# Changing a nanobody against an archaeal acetate-CoA ligase

The target is an archaeal ADP-forming acetate-CoA ligase, or possibly one domain of it: MTDEEAIQEIIESAREDERTELTEYESKQLLSAWEIPTTRTRLAGNKLEAVRAARIIKYPVVAKIASPEILHKSDVGGVKVGLASEIEVRHAFDDMIANAKAQYPDAETWGVTVQEFIPGGREVIIGVSQDPSFGPTLMFGIGGIWVEVLEDVSFRLPPISDEEARKMIQEIKGYPTLTGARGGSPADIDALSEILQKISQLAMEIDQISEIDLNPVFVLDEGEGAKAADARIILKEPKEDNEE

The starting binder is a 125-residue nanobody: EVQLVESGGGLVQPGGSLRLSCAASRFTIDYYNNYWVRQAPGKGLEWVSEIYAGSDYTKYPDSVKGRFTISRDNAKNTLYLQMNSLRPEDTAVYYCAAEGVGDPSGGFGRRPYYRGQGTLVTVSS

Modelled complex:
């Protein structure tokens, strides 16, 4: 079911770099190892790899700067959305690398991620944070351009059941947007419940994780699934080995 | 001090046309997803067009598709909305907006978001 060895390798790699925040690419690899669906994402170290990735994923694609040291990608023009051709991908690669070097000349860059573009659908937000008294806390909200998602959120303490996940989803004032946003077809609530349960279990079983932020998760039509399009994972500080 | 300033609104007869402009300062408009949204009297905000960060990919709701066209001039750092075949139900205050893609701001996955003060479009006989 899950590949905890792969997850520990990702965590160890970040620890070797003395980092607590995973890149989006690393975060998606971790989620995939826990069988949580993400948009198809390929890391490309050069333009040729980026074009090949775009052809495999199918246009249009999203491209984002890949760097463990550049976390606010829009501020440096490090996100290009809806790239529809090889020419656009080549230009985007060059532009993003040049902008990153201009603003962060000492930052390590891994290249660019090329990712699946979801042209529409319902957006939700799923998060995990640590409560000082209760430990991991799972959060769910309706995403979108105009909705103040932090005001329309629900919370649960992991672990959660399918019944609890569905109640968590239905508690949102924006729940009706999930039932008919695209001309009457309901969203895939079953897939969304499964993701909430898997994130709940991940938060309980991988102690090194401090925070998870999936924004957006696209929820497709009933039977078509759901997938995280962006992900941020923050690790706890490593424990110093000074116990006897 | 990021600013978005809309202009070009006014009174127009049904069937007429207007072009709205949105000048951005203190940030690069091409780095963000850009939107036009509107608010009719007594109504909530309604999305009317989107052009995506770093590309010319655009989207429209059915209510304006074929009549409205969003565009961006990166050299002038300016977003445009060409509105044709205007109808009385298009009467609203029109705002341009910009949203950061995948960048956390304000916690819990919120993204940077900027909106101008709006420009009024009135479609009336």
């Amino acid at each position: 079911m899950t590949d905890e060895e792969a997850i520990q390798e990702i965590i160890e790699s970040a620890r070797e770099d003395e980092r607590t925040e995973l890149t989006e690419y690393e975060s998606k690899q971790l989620l995939s190892a826990w069988e949580i669906p993400t948009t198809r994402t390929r890391l490309a170290g050069n333009k040729l790899e980026a074009v090949r990735a775009a052809r495999i994923i199918k246009y249009p694609v999203v491209a984002k700067i890949a760097s463990p040291e550049i976390l606010h990608k829009s501020d440096v023009g490090g996100v290009k959305v809806g790239l529809a051709s090889e020419i656009e991908v080549r230009h985007a690669f060059d532009d993003m690398i040049a902008n990153a070097k201009a603003q962060y000349p000492d930052a390590e860059t891994w290249g660019v991620t090329v990712q699946e573009f979801i042209p529409g659908g319902r957006e939700v937000i799923i998060g995990v944070s640590q409560d000082p008294s209760f430990g991991p806390t799972l959060m769910f909200g309706i995403g979108g351009i105009w909705v103040e998602v932090l005001e329309d959120v629900s919370f649960r303490l992991p672990p959660i059941s399918d019944e609890e996940a569905r109640k968590m989803i239905q508690e949102i004032k924006g729940y009706p947007t999930l039932t008919g946003a695209r001309g009457g077809s309901p969203a895939d609530i079953d897939a969304l419940s499964e993701i909430l349960q898997k994130i709940s279990q991940l938060a309980m079983e991988i102690d090194q994780i401090s925070e998870i932020d999936l924004n957006p998760v696209f929820v497709l039509d009933e039977g078509e699934g759901a997938k995280a399009a962006d992900a941020r994972i923050i690790l706890k500080e490593p424990k110093e080995d000074n116990e006897e | 001090e990021v600013q978005l300033v809309e202009s070009g609104g006014g009174l127009v007869q049904p069937g007429g046309s207007l072009r709205l402009s949105c000048a951005a300062s203190r940030f690069t408009i091409d780095y963000y997803n850009n939107y036009w949204v509107r608010q009719a009297p007594g109504k909530g905000l309604e999305w009317v067009s989107e052009i995506y960060a770093g590309s010319d990919y655009t989207k429209y709701p059915d209510s304006v598709k074929g009549r409205f066209t969003i565009s961006r001039d990166n050299a002038k750092n300016t977003l445009y909305l060409q509105m044709n075949s205007l109808r009385p139900e298009d009467t609203a205050v029109y705002y341009c907006a910009a949203e950061g893609v995948g960048d956390p701001s304000g916690g819990f996955g919120r993204r940077p978001y900027y909106r101008g003060q709006g420009t009024l479009v009135t479609v009336s006989s």

Numbering runs sequentially along each chain, without an antibody scheme. All structures and shifts in binding are computed predictions, unconfirmed by measurement.

The binder's CDR1 and CDR3 loops meet a polar target stretch, H72 to G77, while CDR2 lies against target V81 and F117. CDR3 also reaches strands carrying hydrophobic I125 and M139 and polar D213 and N215, and the framework covers target W146.

Each round modifies the reference, the best design so far.

## Round 1: V to E at position 101, R to Y at position 111

Binder V101 rests on target V79 and makes a backbone hydrogen bond to S74. Binder R111 lies along target N215, bonding to its backbone. With E and Y in place, the target is predicted to be engaged far worse than by the reference. No reliable pose emerges, and neither change can be blamed alone.

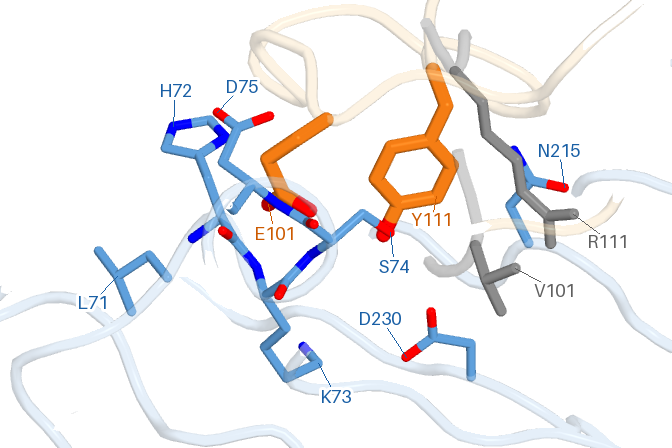
V to E at position 101 and R to Y at position 111, overlaid on the earlier pose, with old side chains gray, new ones orange and target residues, including S74 and N215, blue. Only one of the repeated predictions is pictured each time, with dashes for its possible hydrogen bonds; only those that persist from model to model count as bonds in the text.

## Round 2: D to L at position 103

Binder D103 touches target H72 and hydrogen-bonds to K73 and S74, close to the like-charged D75. For predicted binding, L is harmful, and the binder's placement is uncertain. Leucine's side chain cannot accept hydrogen bonds, which probably costs more than relieving the repulsion gains.

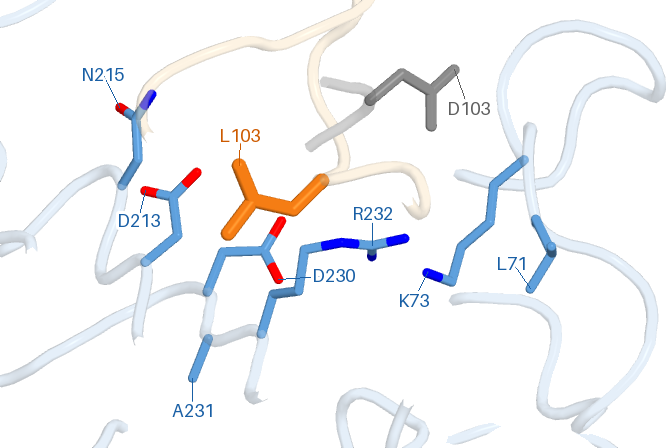
D to L at position 103, near target L71, K73 and R232.

## Round 3: G to N at position 109

The backbone of binder G109 hydrogen-bonds to target D213 and N215. Following the change to N, the complex shows impaired predicted binding. The model cannot settle on a pose, but a side chain may crowd this close backbone approach.

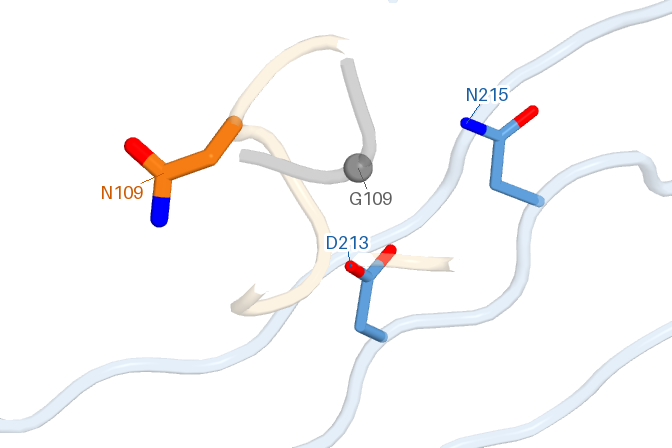
G to N at position 109, overlaid on the earlier pose beside target D213 and N215.

## Round 4: Y to K at position 32, Y to L at position 57, D to W at position 103

Binder Y32 contacts target S74 and D75, Y57 covers target P60, G82 and F117, and D103 holds the target backbone at K73 and S74. With all three changes in place, modelled engagement is far worse than the reference's. The new contacts are unclear. Losing D103 plausibly contributes, as in round 2.

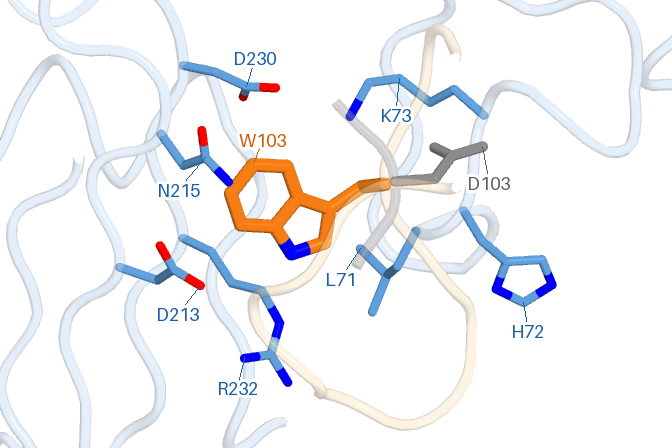
D to W at position 103, near target H72, K73 and R232.

## Round 5: Y to I at position 57, R to Y at position 111

Binder Y57 sits on the target's F117 patch, and R111 bonds to target N215. For computed binding, this pair is very harmful and leaves no dependable pose. Tyrosine at 111 also features in round 1, making it a suspect, though neither round isolates it. The starting design remains the reference.

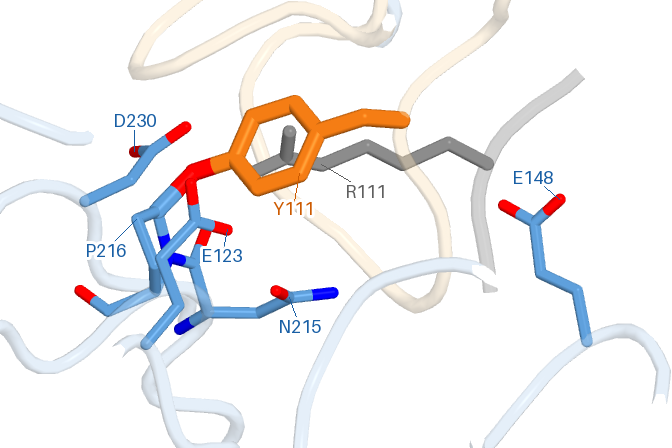
R to Y at position 111, near target N215, P216 and D230.

## Round 6: Y to H at position 31, G to S at position 102

Binder Y31 leans on target V76 and G77 and hydrogen-bonds to target N99, while G102 only grazes target K73 and D230. Following these changes, the complex shows improved predicted binding, and both carry forward.

H31 now hydrogen-bonds to the target backbone at S74 and G77. S102 touches target K73 and bonds to D230. Nearby packing reshuffles, with binder V37 and L45 replacing Y35 on target I145. Compact polar side chains seem to suit the exposed backbone and carboxylate, although either change could supply the gain.

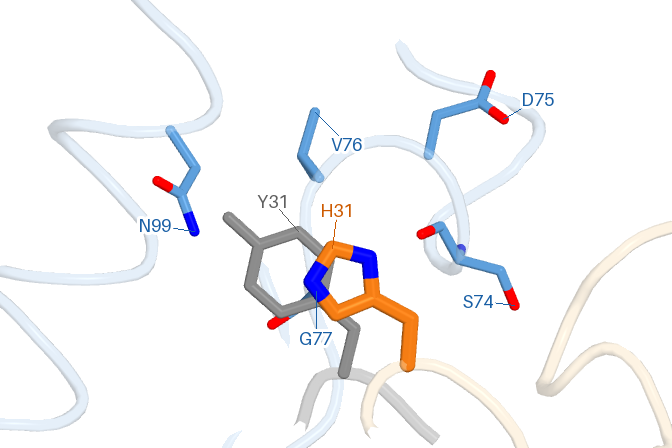
Y to H at position 31, near target S74, G77 and N99.

## Round 7: Y to R at position 32, Y to L at position 52, V to P at position 101

Binder Y32 touches target S74, Y52 spans target V81 and F117, and V101 contacts target S74 and V79. With this trio in place, the target is expected to be engaged far worse than by the reference. No trustworthy pose results. Removing two aromatic rings could hurt, as could proline's constraint on the backbone.

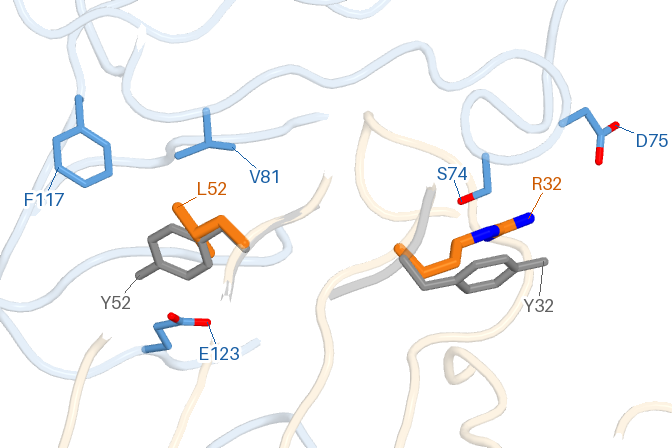
Y to L at position 52 and Y to R at position 32, overlaid on the earlier pose near target S74, V81 and F117.

## Round 8: G to W at position 54, Y to V at position 113

Binder G54 skims target V79 to V81, and Y113 lies against target G144, I145, E148 and V149. For predicted binding, the pair is strongly harmful, and the pose is unresolved. Tryptophan may not fit beside the strand, or valine may be too short to reach the loop.

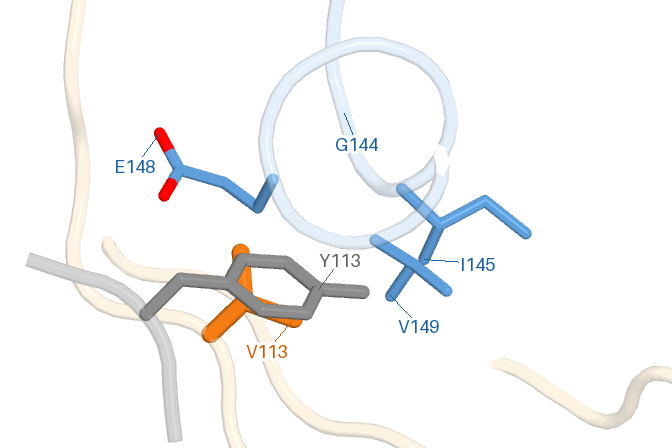
Y to V at position 113, near target G144, I145, E148 and V149.

## Round 9: Y to H at position 52, G to T at position 107

Binder Y52 covers target V81 and F117, while G107 brushes target E211 and D213. Following both changes, the modelled complex shows greatly impaired binding, with no clear arrangement. Smaller, more polar histidine may cover the hydrophobic patch poorly, but threonine's share is unknown.

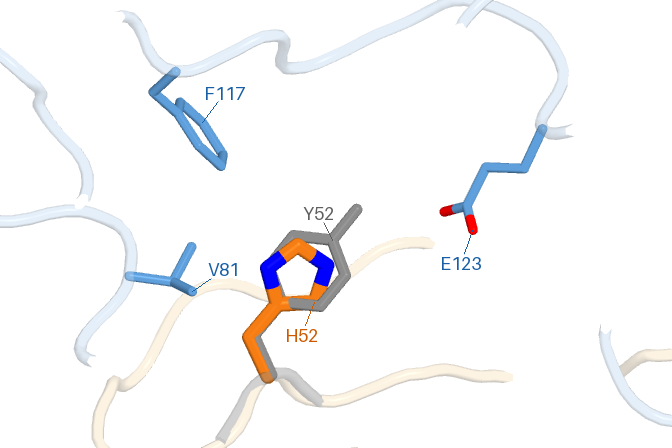
Y to H at position 52, overlaid on the earlier pose near target V81 and F117.

## Round 10: Y to V at position 32

Binder Y32 rests against target S74. With V in place, predicted engagement is far worse than the reference's, and the binder cannot be placed reliably. That modest contact hardly explains so large a loss. Perhaps the ring also supports the binder's own loops.

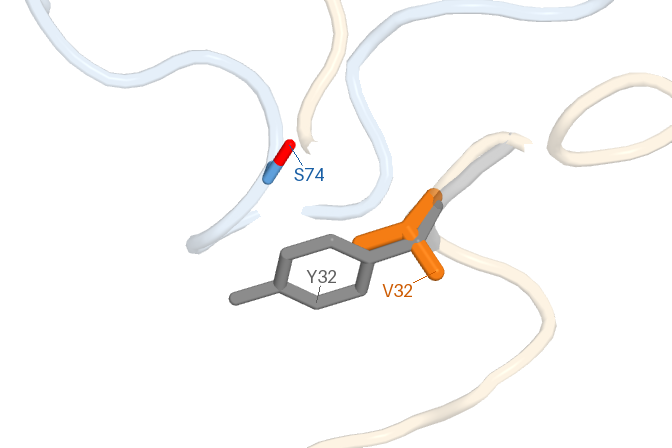
Y to V at position 32, overlaid on the earlier pose beside target S74.

## Round 11: Y to R at position 57, R to H at position 110

Binder Y57 touches target F117, and R110 touches target E148. For computed binding, these changes are very harmful. With no firm pose, the reasons are guesses: one puts charge on a hydrophobic patch, and the other removes positive charge beside a glutamate.

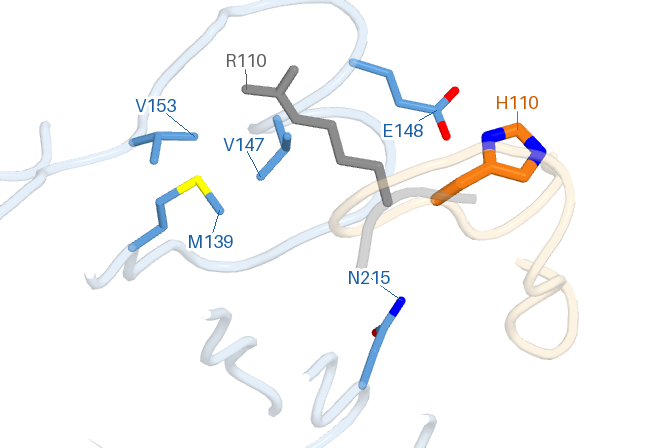
R to H at position 110, near target V147 and E148.

## Round 12: G to P at position 107

Binder G107 has only glancing contact with target E211 and D213. Following the change to P, the complex shows improved predicted binding, and this design becomes the reference.

P107 settles against target S129 and the pose shifts. Binder Y32 regains its hydrogen bond to target D75 and Y35 returns to target I145, while H31 loses some contact with target S74. Proline acts alone here, possibly by adding a compact packing surface and stiffening CDR3 in a useful shape.

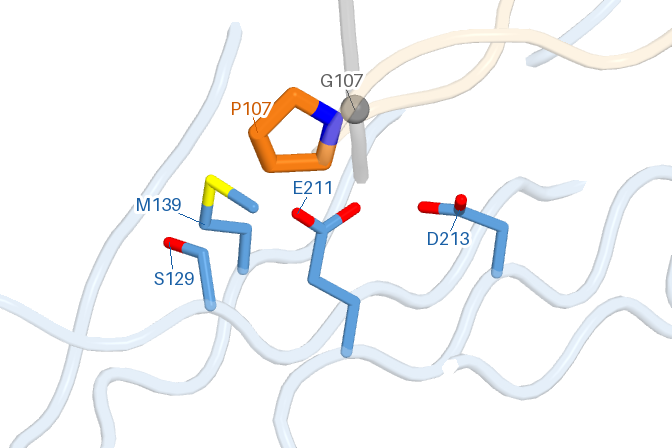
G to P at position 107, near target S129, E211 and D213.

## Round 13: N to Q at position 33, Y to M at position 57

Binder N33 just reaches target V81, and Y57 covers target P60, G82 and F117. With Q and M in place, the target is predicted to be engaged far worse than by the reference. The binder adopts a different pose, with Q33 grazing target R122 and M57 grazing target G183 and G184. These faint contacts do not explain why it moves.

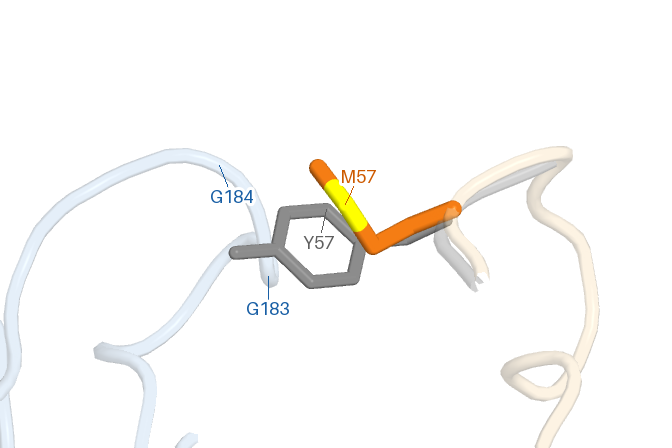
Y to M at position 57, with the old binder overlaid on the new pose near target G183 and G184.

## Round 14: I to L at position 29, Y to M at position 57, G to A at position 100

Binder I29 has no lasting target contact, Y57 occupies the target's F117 patch, and G100 brushes target S74. For predicted binding, the combination is beneficial, and all three changes join the reference.

M57 covers target P60, G82 and F117 as tyrosine does, while L29 and A100 add no contacts. Hydrogen bonds from binder S102 to target E24 and binder G109 to target N215 disappear, so contacts do not explain the gain. Methionine's fit here suggests that round 13's loss involves Q33, alone or in combination.

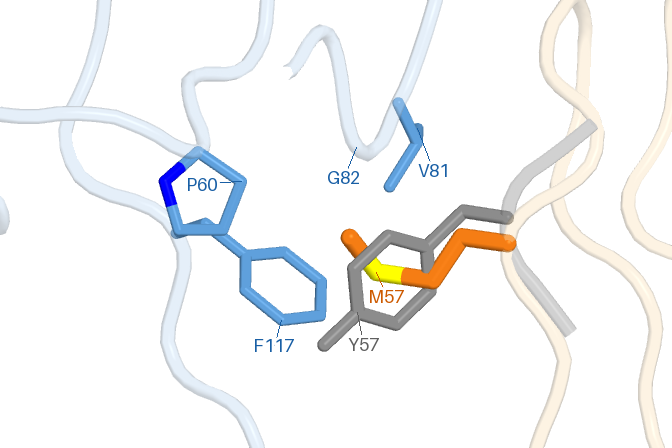
Y to M at position 57, near target P60, G82 and F117.

## Round 15: E to V at position 99, P to L at position 107

Binder E99 lies against target I145, and P107 now rests on target E211. Following these changes, the complex shows severely impaired computed binding.

V99 scarcely reaches I145, and L107 finds no stable partner. Despite some gains elsewhere, binder P104 leaves target H72 and F108 leaves target I125. Lost packing and a looser CDR3 may both contribute.

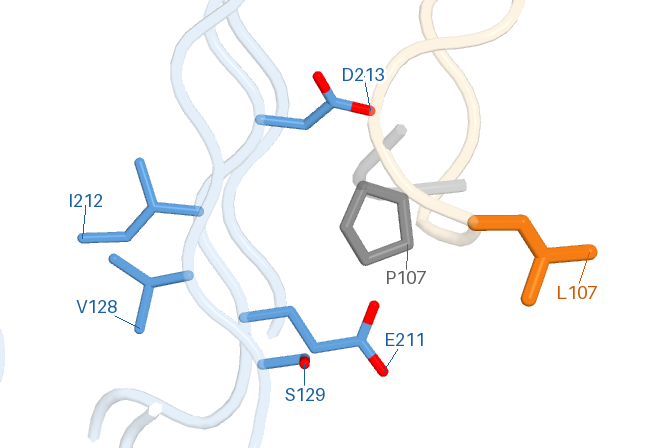
P to L at position 107, near target S129, E211 and D213.

## Round 16: P to F at position 107, R to L at position 111

Binder P107 touches target E211, while R111 bonds to the backbone of target N215 and forms a salt bridge with D230. With F and L in place, modelled engagement is far worse than the reference's.

F107 still touches E211 and L111 still touches N215, but arginine's polar links vanish. The pose shifts, taking binder H31 off target S74 and G77. Losing those links or proline's rigidity could be responsible.

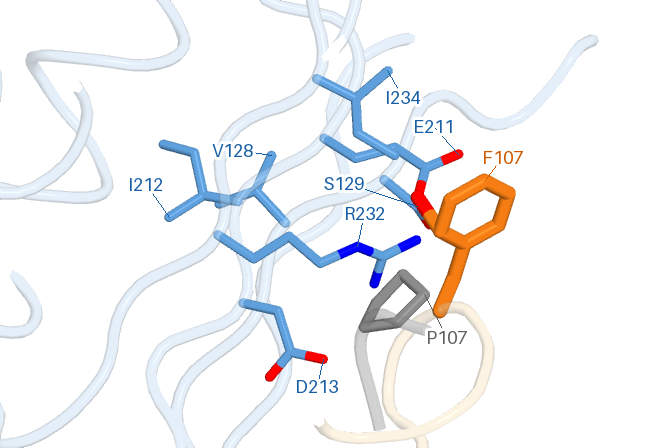
P to F at position 107, near target S129, E211 and R232.

## Round 17: D to Y at position 103, G to N at position 106, F to L at position 108

Binder D103 bonds to target K73 and S74, G106 skims target D213, and F108 covers target I125 to G127, M139 and F140. For predicted binding, the trio is highly harmful and yields no convincing pose. It probably weakens both a polar and a hydrophobic anchor, and the reference stands.

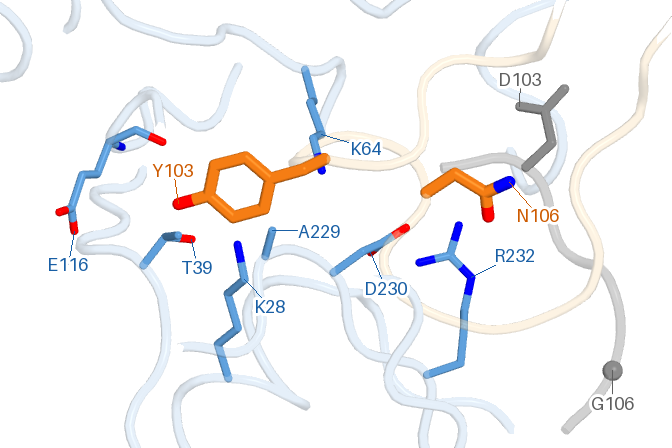
D to Y at position 103 and G to N at position 106, overlaid on the earlier pose near target K64, D230 and R232.

## The resulting design

The best design comes from round 14: EVQLVESGGGLVQPGGSLRLSCAASRFTLDHYNNYWVRQAPGKGLEWVSEIYAGSDMTKYPDSVKGRFTISRDNAKNTLYLQMNSLRPEDTAVYYCAAEAVSDPSGPFGRRPYYRGQGTLVTVSS

It carries L29, H31, M57, A100, S102 and P107. Its predicted binding is far better than the starting design's, with moderate confidence in the modelled interface.

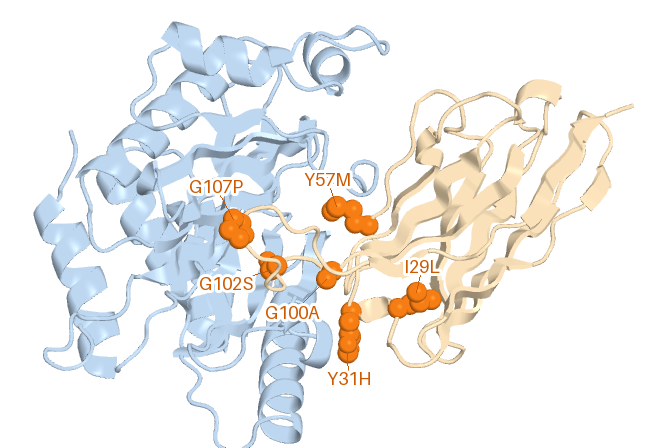
The final complex, with the target pale blue, the binder pale orange and side chains that differ from the start as orange spheres.

## What this target wants from a binder

Around target H72 to G77, the predictions favor compact hydrogen-bonding partners, binder D103 and H31, alongside the ring of Y32. H31 helps as a pair with S102, whose hydroxyl reaches target K64 and D230.

Across the target strands, they favor a rigid proline at binder position 107 and glycine at 109. Aromatic F108 on the hydrophobic surface and positive R111 beside target D230 also look important, though neither is tested alone.

The target patch around V81 and F117 appears to suit binder Y52 with methionine or tyrosine at 57. Binder Y35, V37 and W47 supply hydrophobic cover for target I145 and W146.

The predictions argue against hydrophobic replacements for binder D103, valine at 32 and asparagine at 109. More tentatively, they discourage shrinking Y52, F108 or Y113, removing R111's charge, or exchanging P107 for something bulkier.